Student: Which surface of the target does this nanobody cover?

Tutor: It lies across several strands and neighbouring loops of a DUF4377 domain-containing protein from Marivirga. All structures and changes in binding here are computed, not measured.

Student: The target sequence is MKNKFFLFIAFALLLSCTEDEVYTDSELVAQKIQSVIDQENVTHVLIARLNSNNSWFTVDSSTDFEIDGIFIRINDNVPSSYNLDKLFEYEIRRNFDDTLIELVLYFSI

The starting nanobody is QVQLQESGGGLVQPGGSLRLSCAASGSISSILVAGWYRQAPGKQREPVAISLEGRPPIYAEPVKGRFTISRDNAQNKVYLQMNSLKPEDTAVYYCWLQAKNGLRGSWGQGTQVTVSS

Backbone model:
């Protein structure tokens, strides 16, 4: 009984050790956003922030974007990266035909 | 806000050509996505041609090779060149535009295209 119980603990520890590396919250968000981009076939991204009137406005947007670590990189005339650790919310907008899949990323700061 | 106005519709014979124009006004930076959509009587509005910045245009299958979307970013205009027109192209054509500084896209009011002898 003790040997079988010890083997259970060692086997459980080995299973834990063979899992993927521990991810930070920001890395999990980045993985989620990457999964959304792939699953929804996102065609373009909008980056939104709050203005002083507590209204959202677009600070950046592109059809050329990628996840890079915990950042989303917007490749425009002047490339920009946005830290997904600061992501407040995201939204998928589908036009009535599925040819345009818009990902809106809301950054509260 | 962005306001869109279509023009260039009308009556044309089968095999003819039309050029639709969409003029954008208001506080607009540059065009991220532009599209032409159409709605025939009793049917749902459908995409015709989509222009995504930095990507090749996307065309609905029935219009490939006959229609060409283009844009003039300096004048904030979007065009649809429609060649070899057929009776099934008869519809109200709508412009849709998402500006880079916009949070949401905007629709035009539509322009009628009628292909009939």
């Amino acid at each position: 009984m003790k040997n079988k119980f010890f083997l259970f603990i060692a086997f459980a520890l080995l299973l834990s050790c063979t899992e993927d590396e521990v991810y930070t919250d920001s890395e999990l968000v980045a993985q989620k956003i990457q999964s959304v981009i792939d699953q929804e076939n996102v065609t373009h991204v909008l980056i939104a922030r709050l203005n002083s009137n507590n209204s959202w406005f677009t600070v950046d947007s592109s059809t050329d974007f990628e996840i890079d670590g915990i950042f989303i990189r917007i490749n425009d005339n002047v490339p920009s990266s946005y830290n997904l650790d600061k992501l407040f919310e995201y939204e998928i907008r589908r036009n009535f035909d599925d040819t345009l899949i818009e990902l809106v990323l809301y950054f509260s700061i | 806000q962005v306001q869109l106005q279509e023009s260039g519709g009308g009556l044309v014979q089968p095999g003819g050509s039309l050029r639709l124009s969409c003029a954008a006004s208001g506080s607009i930076s540059s065009i991220l996505v532009a599209g032409w959509y159409r709605q025939a009587p009793g049917k749902q509005r459908e995409p015709v041609a989509i222009s995504l910045e930095g990507r090749p245009p996307i065309y609905a299958e029935p219009v490939k090779g006959r229609f060409t979307i283009s844009r003039d970013n300096a004048q904030n205009k979007v065009y649809l060149q429609m060649n070899s027109l057929k009776p099934e192209d008869t519809a109200v054509y709508y412009c849709w535009l998402q500006a880079k500084n916009g949070l949401r896209g905007s629709w035009g009011q539509g322009t009628q295209v009628t292909v009939s002898s």

Numbering runs sequentially along each chain, with no antibody scheme. Each candidate makes replacements in the parent sequence, the best binder so far. Is it true that L32->H, V33->S and R55->K would leave binding unaffected?

Tutor: No, predicted binding drops sharply. In CDR1, L32 and V33 pack against the target's H44, with V33 also reaching its L100, while R55 in CDR2 hydrogen-bonds to the target's T63 backbone. The candidate finds no reliable pose, perhaps because polar side chains replace two hydrophobic ones.

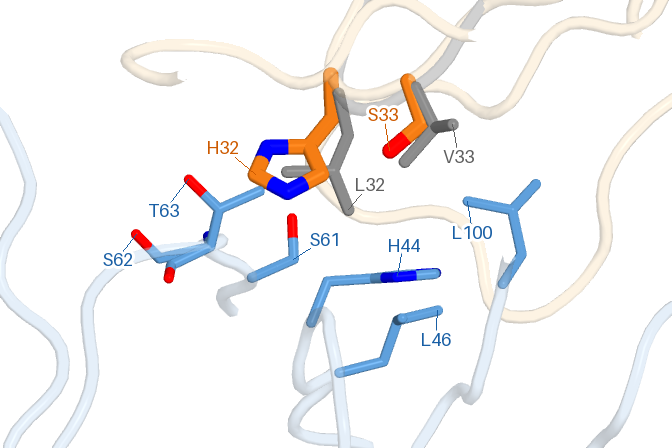
L32->H and V33->S overlaid on the parent's pose near the target's H44 and L100, with old side chains gray, new ones orange and target residues blue. Only one of the repeated predictions is pictured each time, with dashes for its possible hydrogen bonds; the text counts only contacts that most of the models share.

Student: Is binding better after G54->Y, or not?

Tutor: Not better; it is predicted to be worse. G54 in CDR2 only grazes the target's T63, and the candidate's placement is uncertain. The loop may need glycine's flexibility or lack room for a ring.

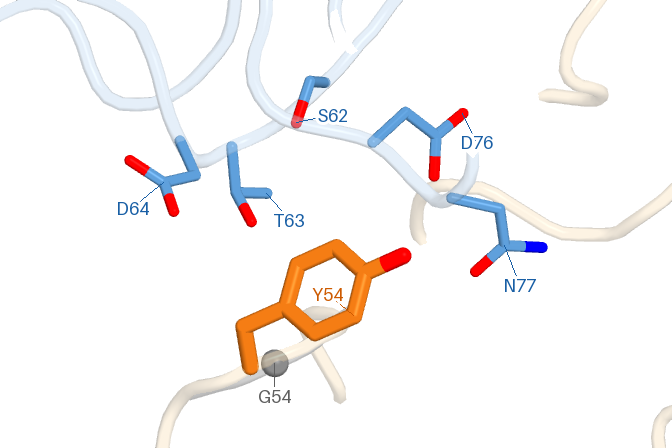
G54->Y overlaid on the parent's pose near the target's T63 and D64.

Student: Would L32->H, V33->R and L52->Q likely compromise the binder's hold?

Tutor: Yes, the model expects a much weaker hold. These three hydrophobic residues cover the target's H44, T63 and L100. Polar substitutes probably suit that patch poorly, though no dependable pose shows how.

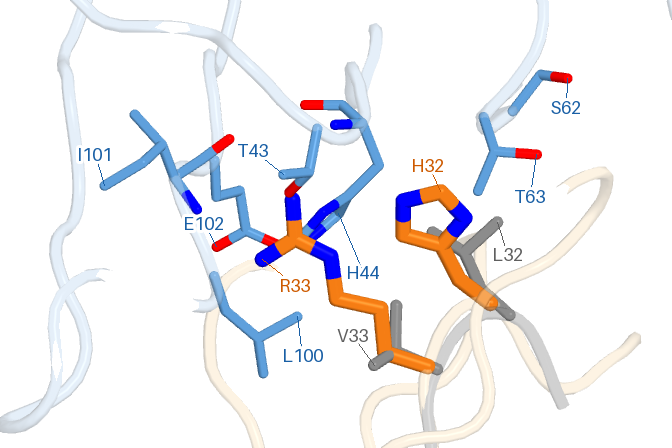
V33->R and L32->H overlaid on the parent's pose near the target's H44 and L100.

Student: Is the G102->S candidate better, worse or the same as the parent sequence?

Tutor: Worse, by prediction. This CDR3 position keeps its backbone hydrogen bond to the target's T58, so the contacts don't explain the loss.

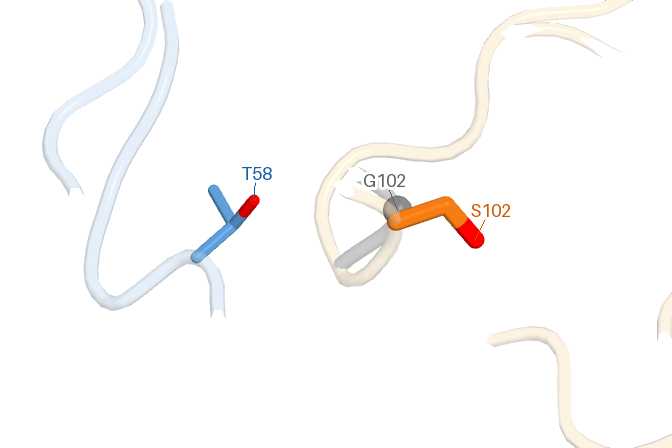
G102->S beside the target's T58.

Student: Would I50->L, G102->L and R104->K leave binding unaffected?

Tutor: No, computed binding falls. In CDR2, L50 adds the target's T99 to its contact with L100. But the binder's L102 loses the bond to the target's T58, and K104 barely reaches the target's R93, against which arginine packs. Those CDR3 losses may outweigh the gain.

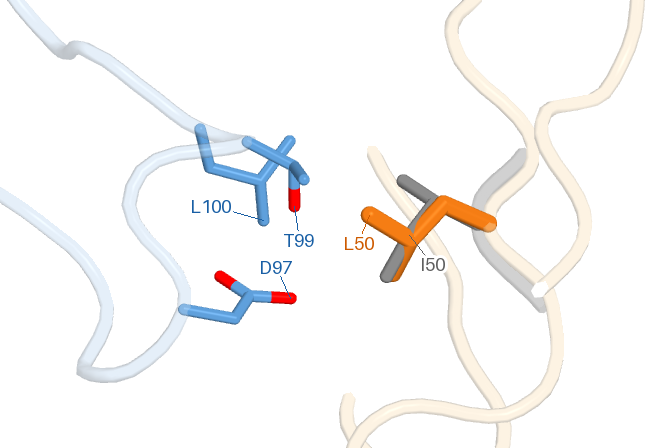
I50->L beside the target's T99 and L100.

Student: Is binding better after Q98->Y, N101->H and L103->Y?

Tutor: No, it is predicted to be far worse. The binder's Q98 and N101 make only glancing contacts, whereas L103 packs on the target's W56 and bonds through its backbone to the target's R93. Three rings may crowd CDR3, but no convincing pose emerges.

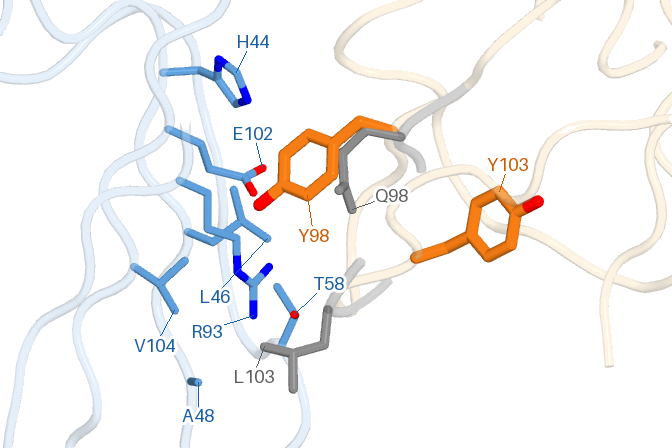
L103->Y and Q98->Y overlaid on the parent's pose near the target's L46, R93 and E102.

Student: Would L52->N, W96->N and L103->V compromise the hold?

Tutor: Yes, probably severely. The binder's L52 and W96 both rest on the target's L100, and asparagine offers little nonpolar surface in their place. Position 103 shortens too, and the model cannot settle on a pose.

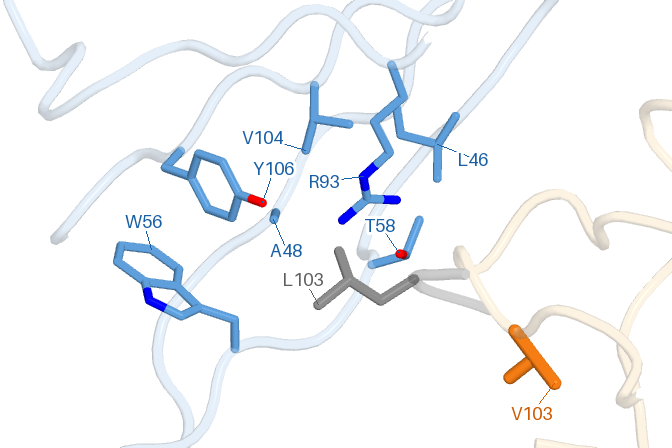
L103->V overlaid on the parent's pose near the target's L46, W56 and R93.

Student: How does the candidate with L32->I, L52->M and L103->P compare with the parent sequence?

Tutor: Its predicted binding is worse. The binder's I32 keeps leucine's contacts and M52 adds the target's T43, but P103 makes no lasting contact, and G102 loses its bond to the target's T58. Proline lacks a backbone NH and restricts the loop, so it is a plausible culprit despite new polar contacts elsewhere.

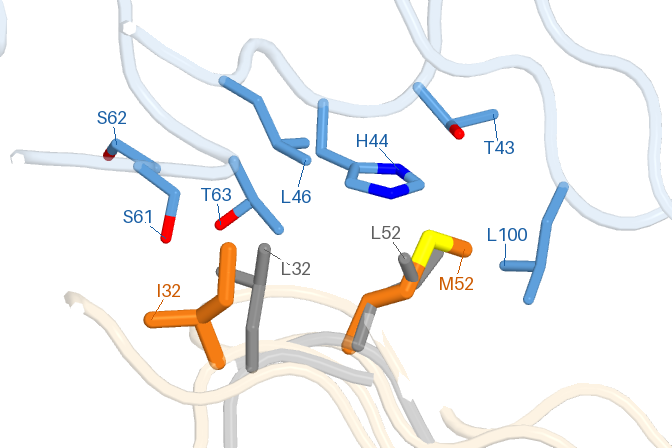
L32->I and L52->M beside the target's T43, H44 and L100.

Student: Is it true that L103->V alone would leave binding unaffected?

Tutor: No, predicted binding plunges, and no trustworthy pose remains. Valine is shorter and branches next to the backbone, so it may fail to reach the target's W56. This replacement could by itself account for the earlier loss with the two asparagines.

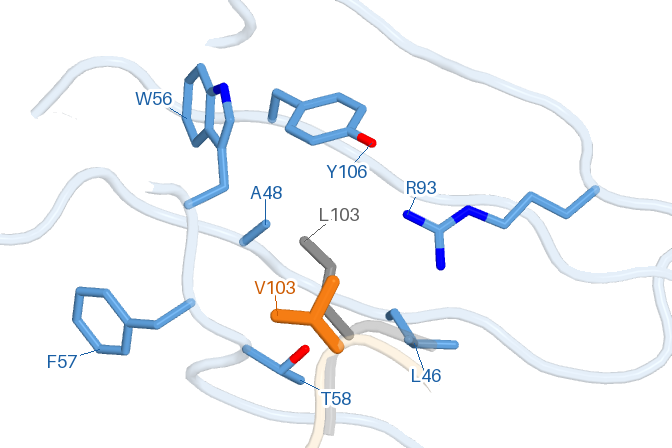
L103->V near the target's L46, W56 and R93.

Student: Is binding better after I50->N, R55->Y and K100->N, or not?

Tutor: It is expected to be much worse. The binder's I50 packs on the target's L100, R55 bonds to its T63, and K100 in CDR3 bonds to its S61 and forms a salt bridge with its D76. Asparagine cannot supply that charge, but without a credible pose the blame stays shared.

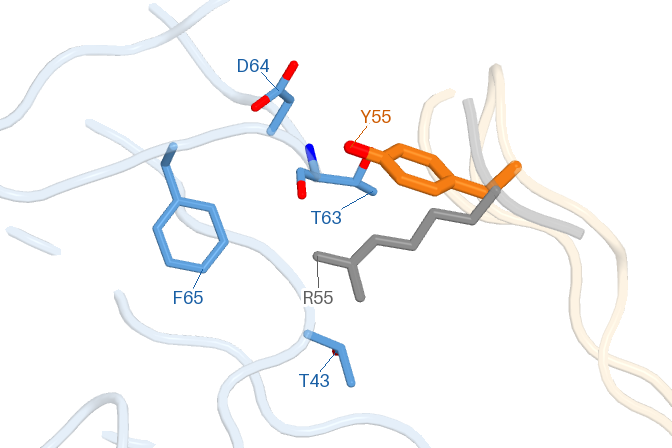
R55->Y overlaid on the parent's pose near the target's T63 and D64.

Student: Would Q98->K, N101->L and R104->Y compromise the hold?

Tutor: Unlikely; the hold is predicted to tighten, and this becomes the parent sequence. Where glutamine only brushes the target's E102, K98 forms a salt bridge, although it also nears the target's positive R93. The binder's Y104 packs on R93 without arginine's repelling charge, while L101 touches the target only lightly. Better charge matching is a reasonable explanation, though no replacement is isolated.

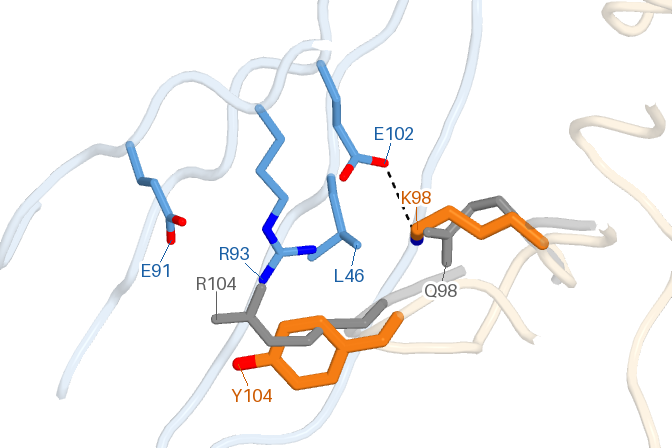
Q98->K and R104->Y beside the target's R93 and E102.

Student: Is the candidate with L52->Y, I58->S and K100->I better, worse or the same?

Tutor: Far worse in the prediction, with no clear pose. Isoleucine cannot make K100's salt bridge to the target's D76 or its side-chain bond to the target's S61. In CDR2, serine may miss I58's packing on the target's T99, and tyrosine may be too bulky at 52.

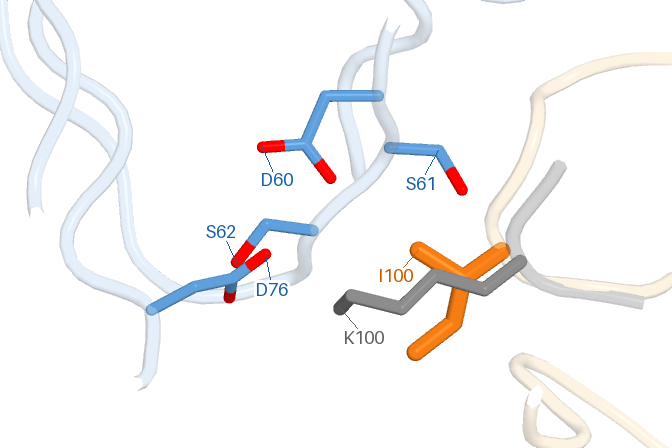
K100->I overlaid on the parent's pose near the target's S61 and D76.

Student: Would G102->Q leave binding unaffected?

Tutor: No, modelled binding drops. The backbone bond to the target's T58 survives, and the binder's W96 regains contact with the target's L100. However, the binder's Y37 and I50 leave the target's F96, and I58 leaves its T99, which may be the cost.

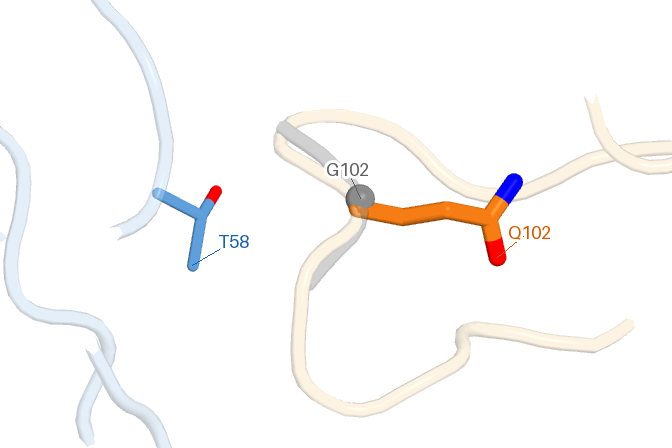
G102->Q beside the target's T58.

Student: Is binding better after I58->R?

Tutor: No, it is predicted to be far worse. Arginine trades packing on the target's T99 for a hydrogen bond to that residue's backbone, and the binder's I50 leaves the target's F96. Holding a charge there may be costly, but with other contacts gained, the size of the drop is unexplained.

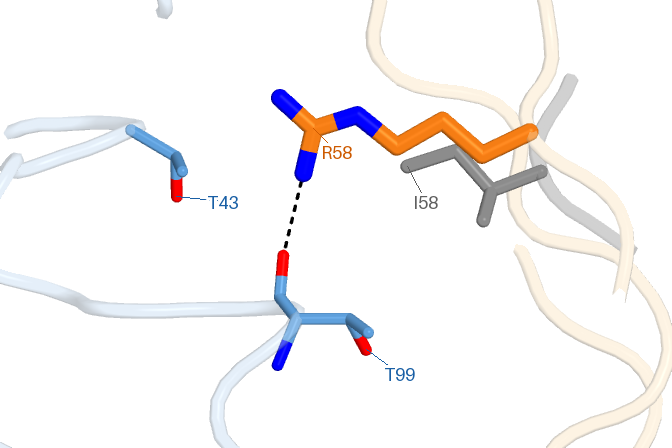
I58->R beside the target's T43 and T99.

Student: Would V33->I, R55->K and G102->Q compromise the hold?

Tutor: Unlikely; the computed hold tightens, so all three enter the parent sequence. The binder's I33 keeps valine's contacts with the target's H44 and L100, K55 gives up the bond to its T63, and L32 now packs on T63. Q102 still bonds to the target's T58. Since G102->Q alone is unfavorable, the gain probably involves the other replacements, perhaps through isoleucine's fuller packing.

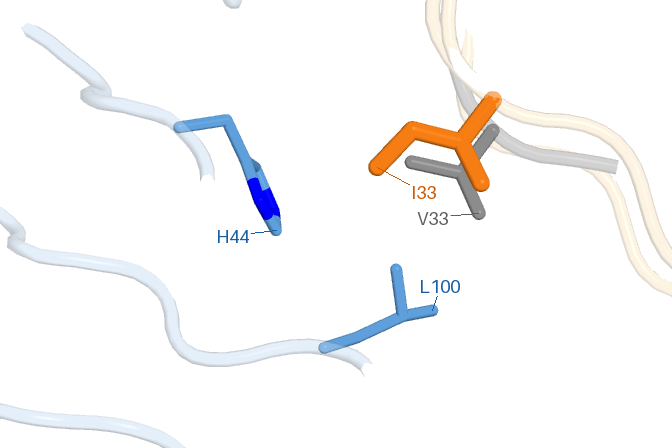
V33->I beside the target's H44 and L100.

Student: Is the candidate with L52->W, L101->F and Y104->F better, worse or the same?

Tutor: Much worse, the model suggests, and it cannot be placed with confidence. Tryptophan may overfill L52's spot against the target's T63 and L100, though the two phenylalanines in CDR3 could also contribute.

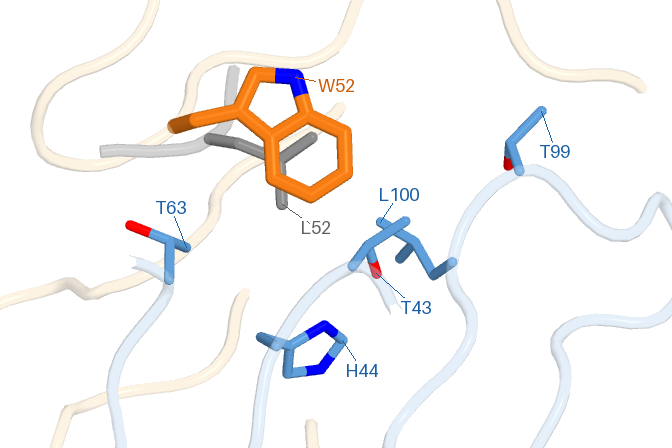
L52->W overlaid on the parent's pose near the target's T63 and L100.

Student: Is it true that I33->V, L101->N and Y104->R would leave binding unaffected?

Tutor: No, predicted binding falls steeply. These reversions shift the pose and put the binder's R104 back beside the target's like-charged R93. The binder's L32 loses the target's T63, and K100 loses a salt bridge to its D60 and a bond to its S61. At least one of the three replaced side chains seems to matter.

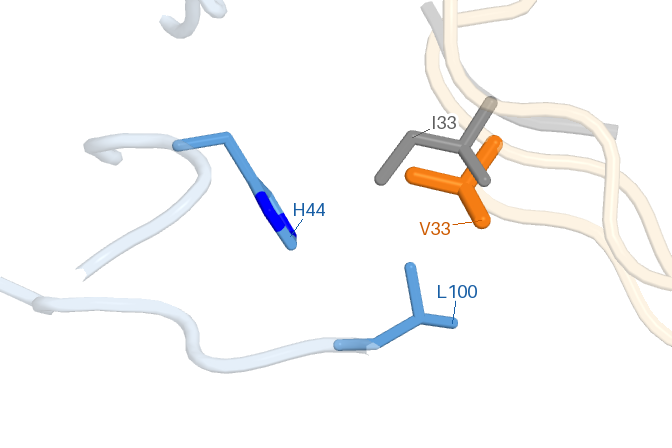
I33->V beside the target's H44 and L100.

Student: Is binding better after L103->M, or not?

Tutor: Better, yes, by prediction, and it joins the parent sequence. In the outgoing parent, leucine packs on the target's L46; methionine reaches its L46, W56 and F57 and keeps the backbone bonds to its T58 and R93. The binder's K100 also gains a backbone bond with the target's S61. A long, flexible side chain seems to fit where valine falls short.

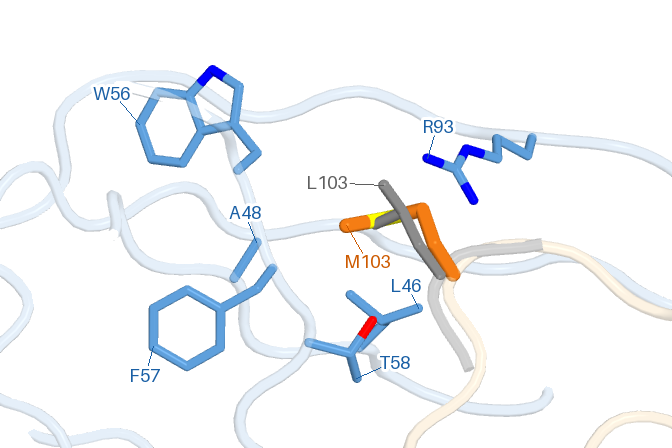
L103->M beside the target's L46, W56 and F57.

Student: Would K98->W, L101->N and Q102->S compromise the hold?

Tutor: Yes, the expected loss is large. The binder's W98 packs on the target's H44, L46 and E102 but forfeits the salt bridge, and M103 loses the target's W56. The binder's N101 barely meets the target's T58, while S102 bonds to it through the backbone. The lost charge pair may matter, though it isn't isolated.

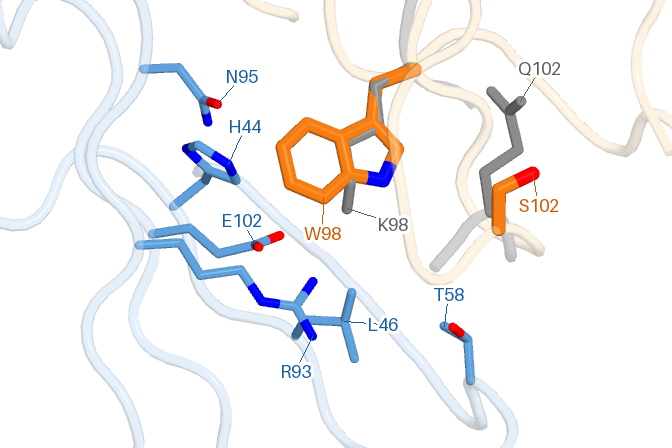
K98->W and Q102->S beside the target's L46, T58 and E102.

Student: Which design comes out best overall?

Tutor: The one carrying V33->I, R55->K, Q98->K, N101->L, G102->Q, L103->M and R104->Y. It is predicted to bind far better than the start, with moderate confidence in its interface. Its sequence is QVQLQESGGGLVQPGGSLRLSCAASGSISSILIAGWYRQAPGKQREPVAISLEGKPPIYAEPVKGRFTISRDNAQNKVYLQMNSLKPEDTAVYYCWLKAKLQMYGSWGQGTQVTVSS

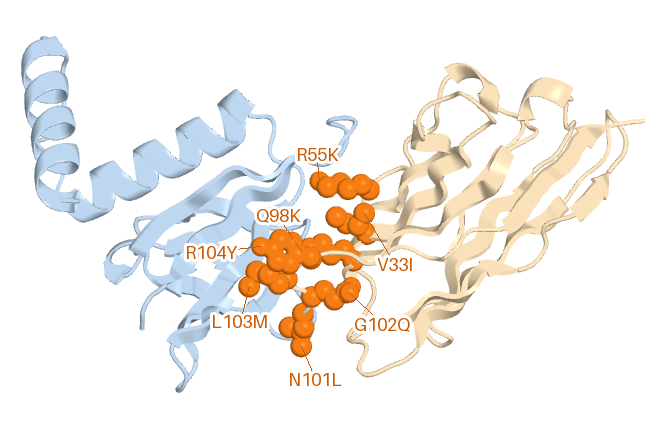
The final complex, with the target pale blue, the binder pale orange and the side chains that differ from the start as orange spheres.

Student: What does this target want from a binder?

Tutor: The predictions favor aliphatic side chains at binder positions 32, 33, 50 and 52, covering the target's H44, T63 and L100. In CDR3, they favor methionine at 103 against the target's L46, W56 and F57, with backbone bonds to its T58 and R93. Lysines at binder positions 98 and 100 pair with the target's E102 and D76, and an uncharged tyrosine at 104 lies on its R93, though that evidence comes from combined replacements.

Taken singly, valine at binder position 103, tyrosine at 54, arginine at 58, and serine or glutamine in place of G102 are disfavored, although that glutamine is tolerated in combination. Less certainly, the predictions argue against polar residues at 32, 33, 50 and 52, large rings at 52, proline at 103 and removing either CDR3 lysine.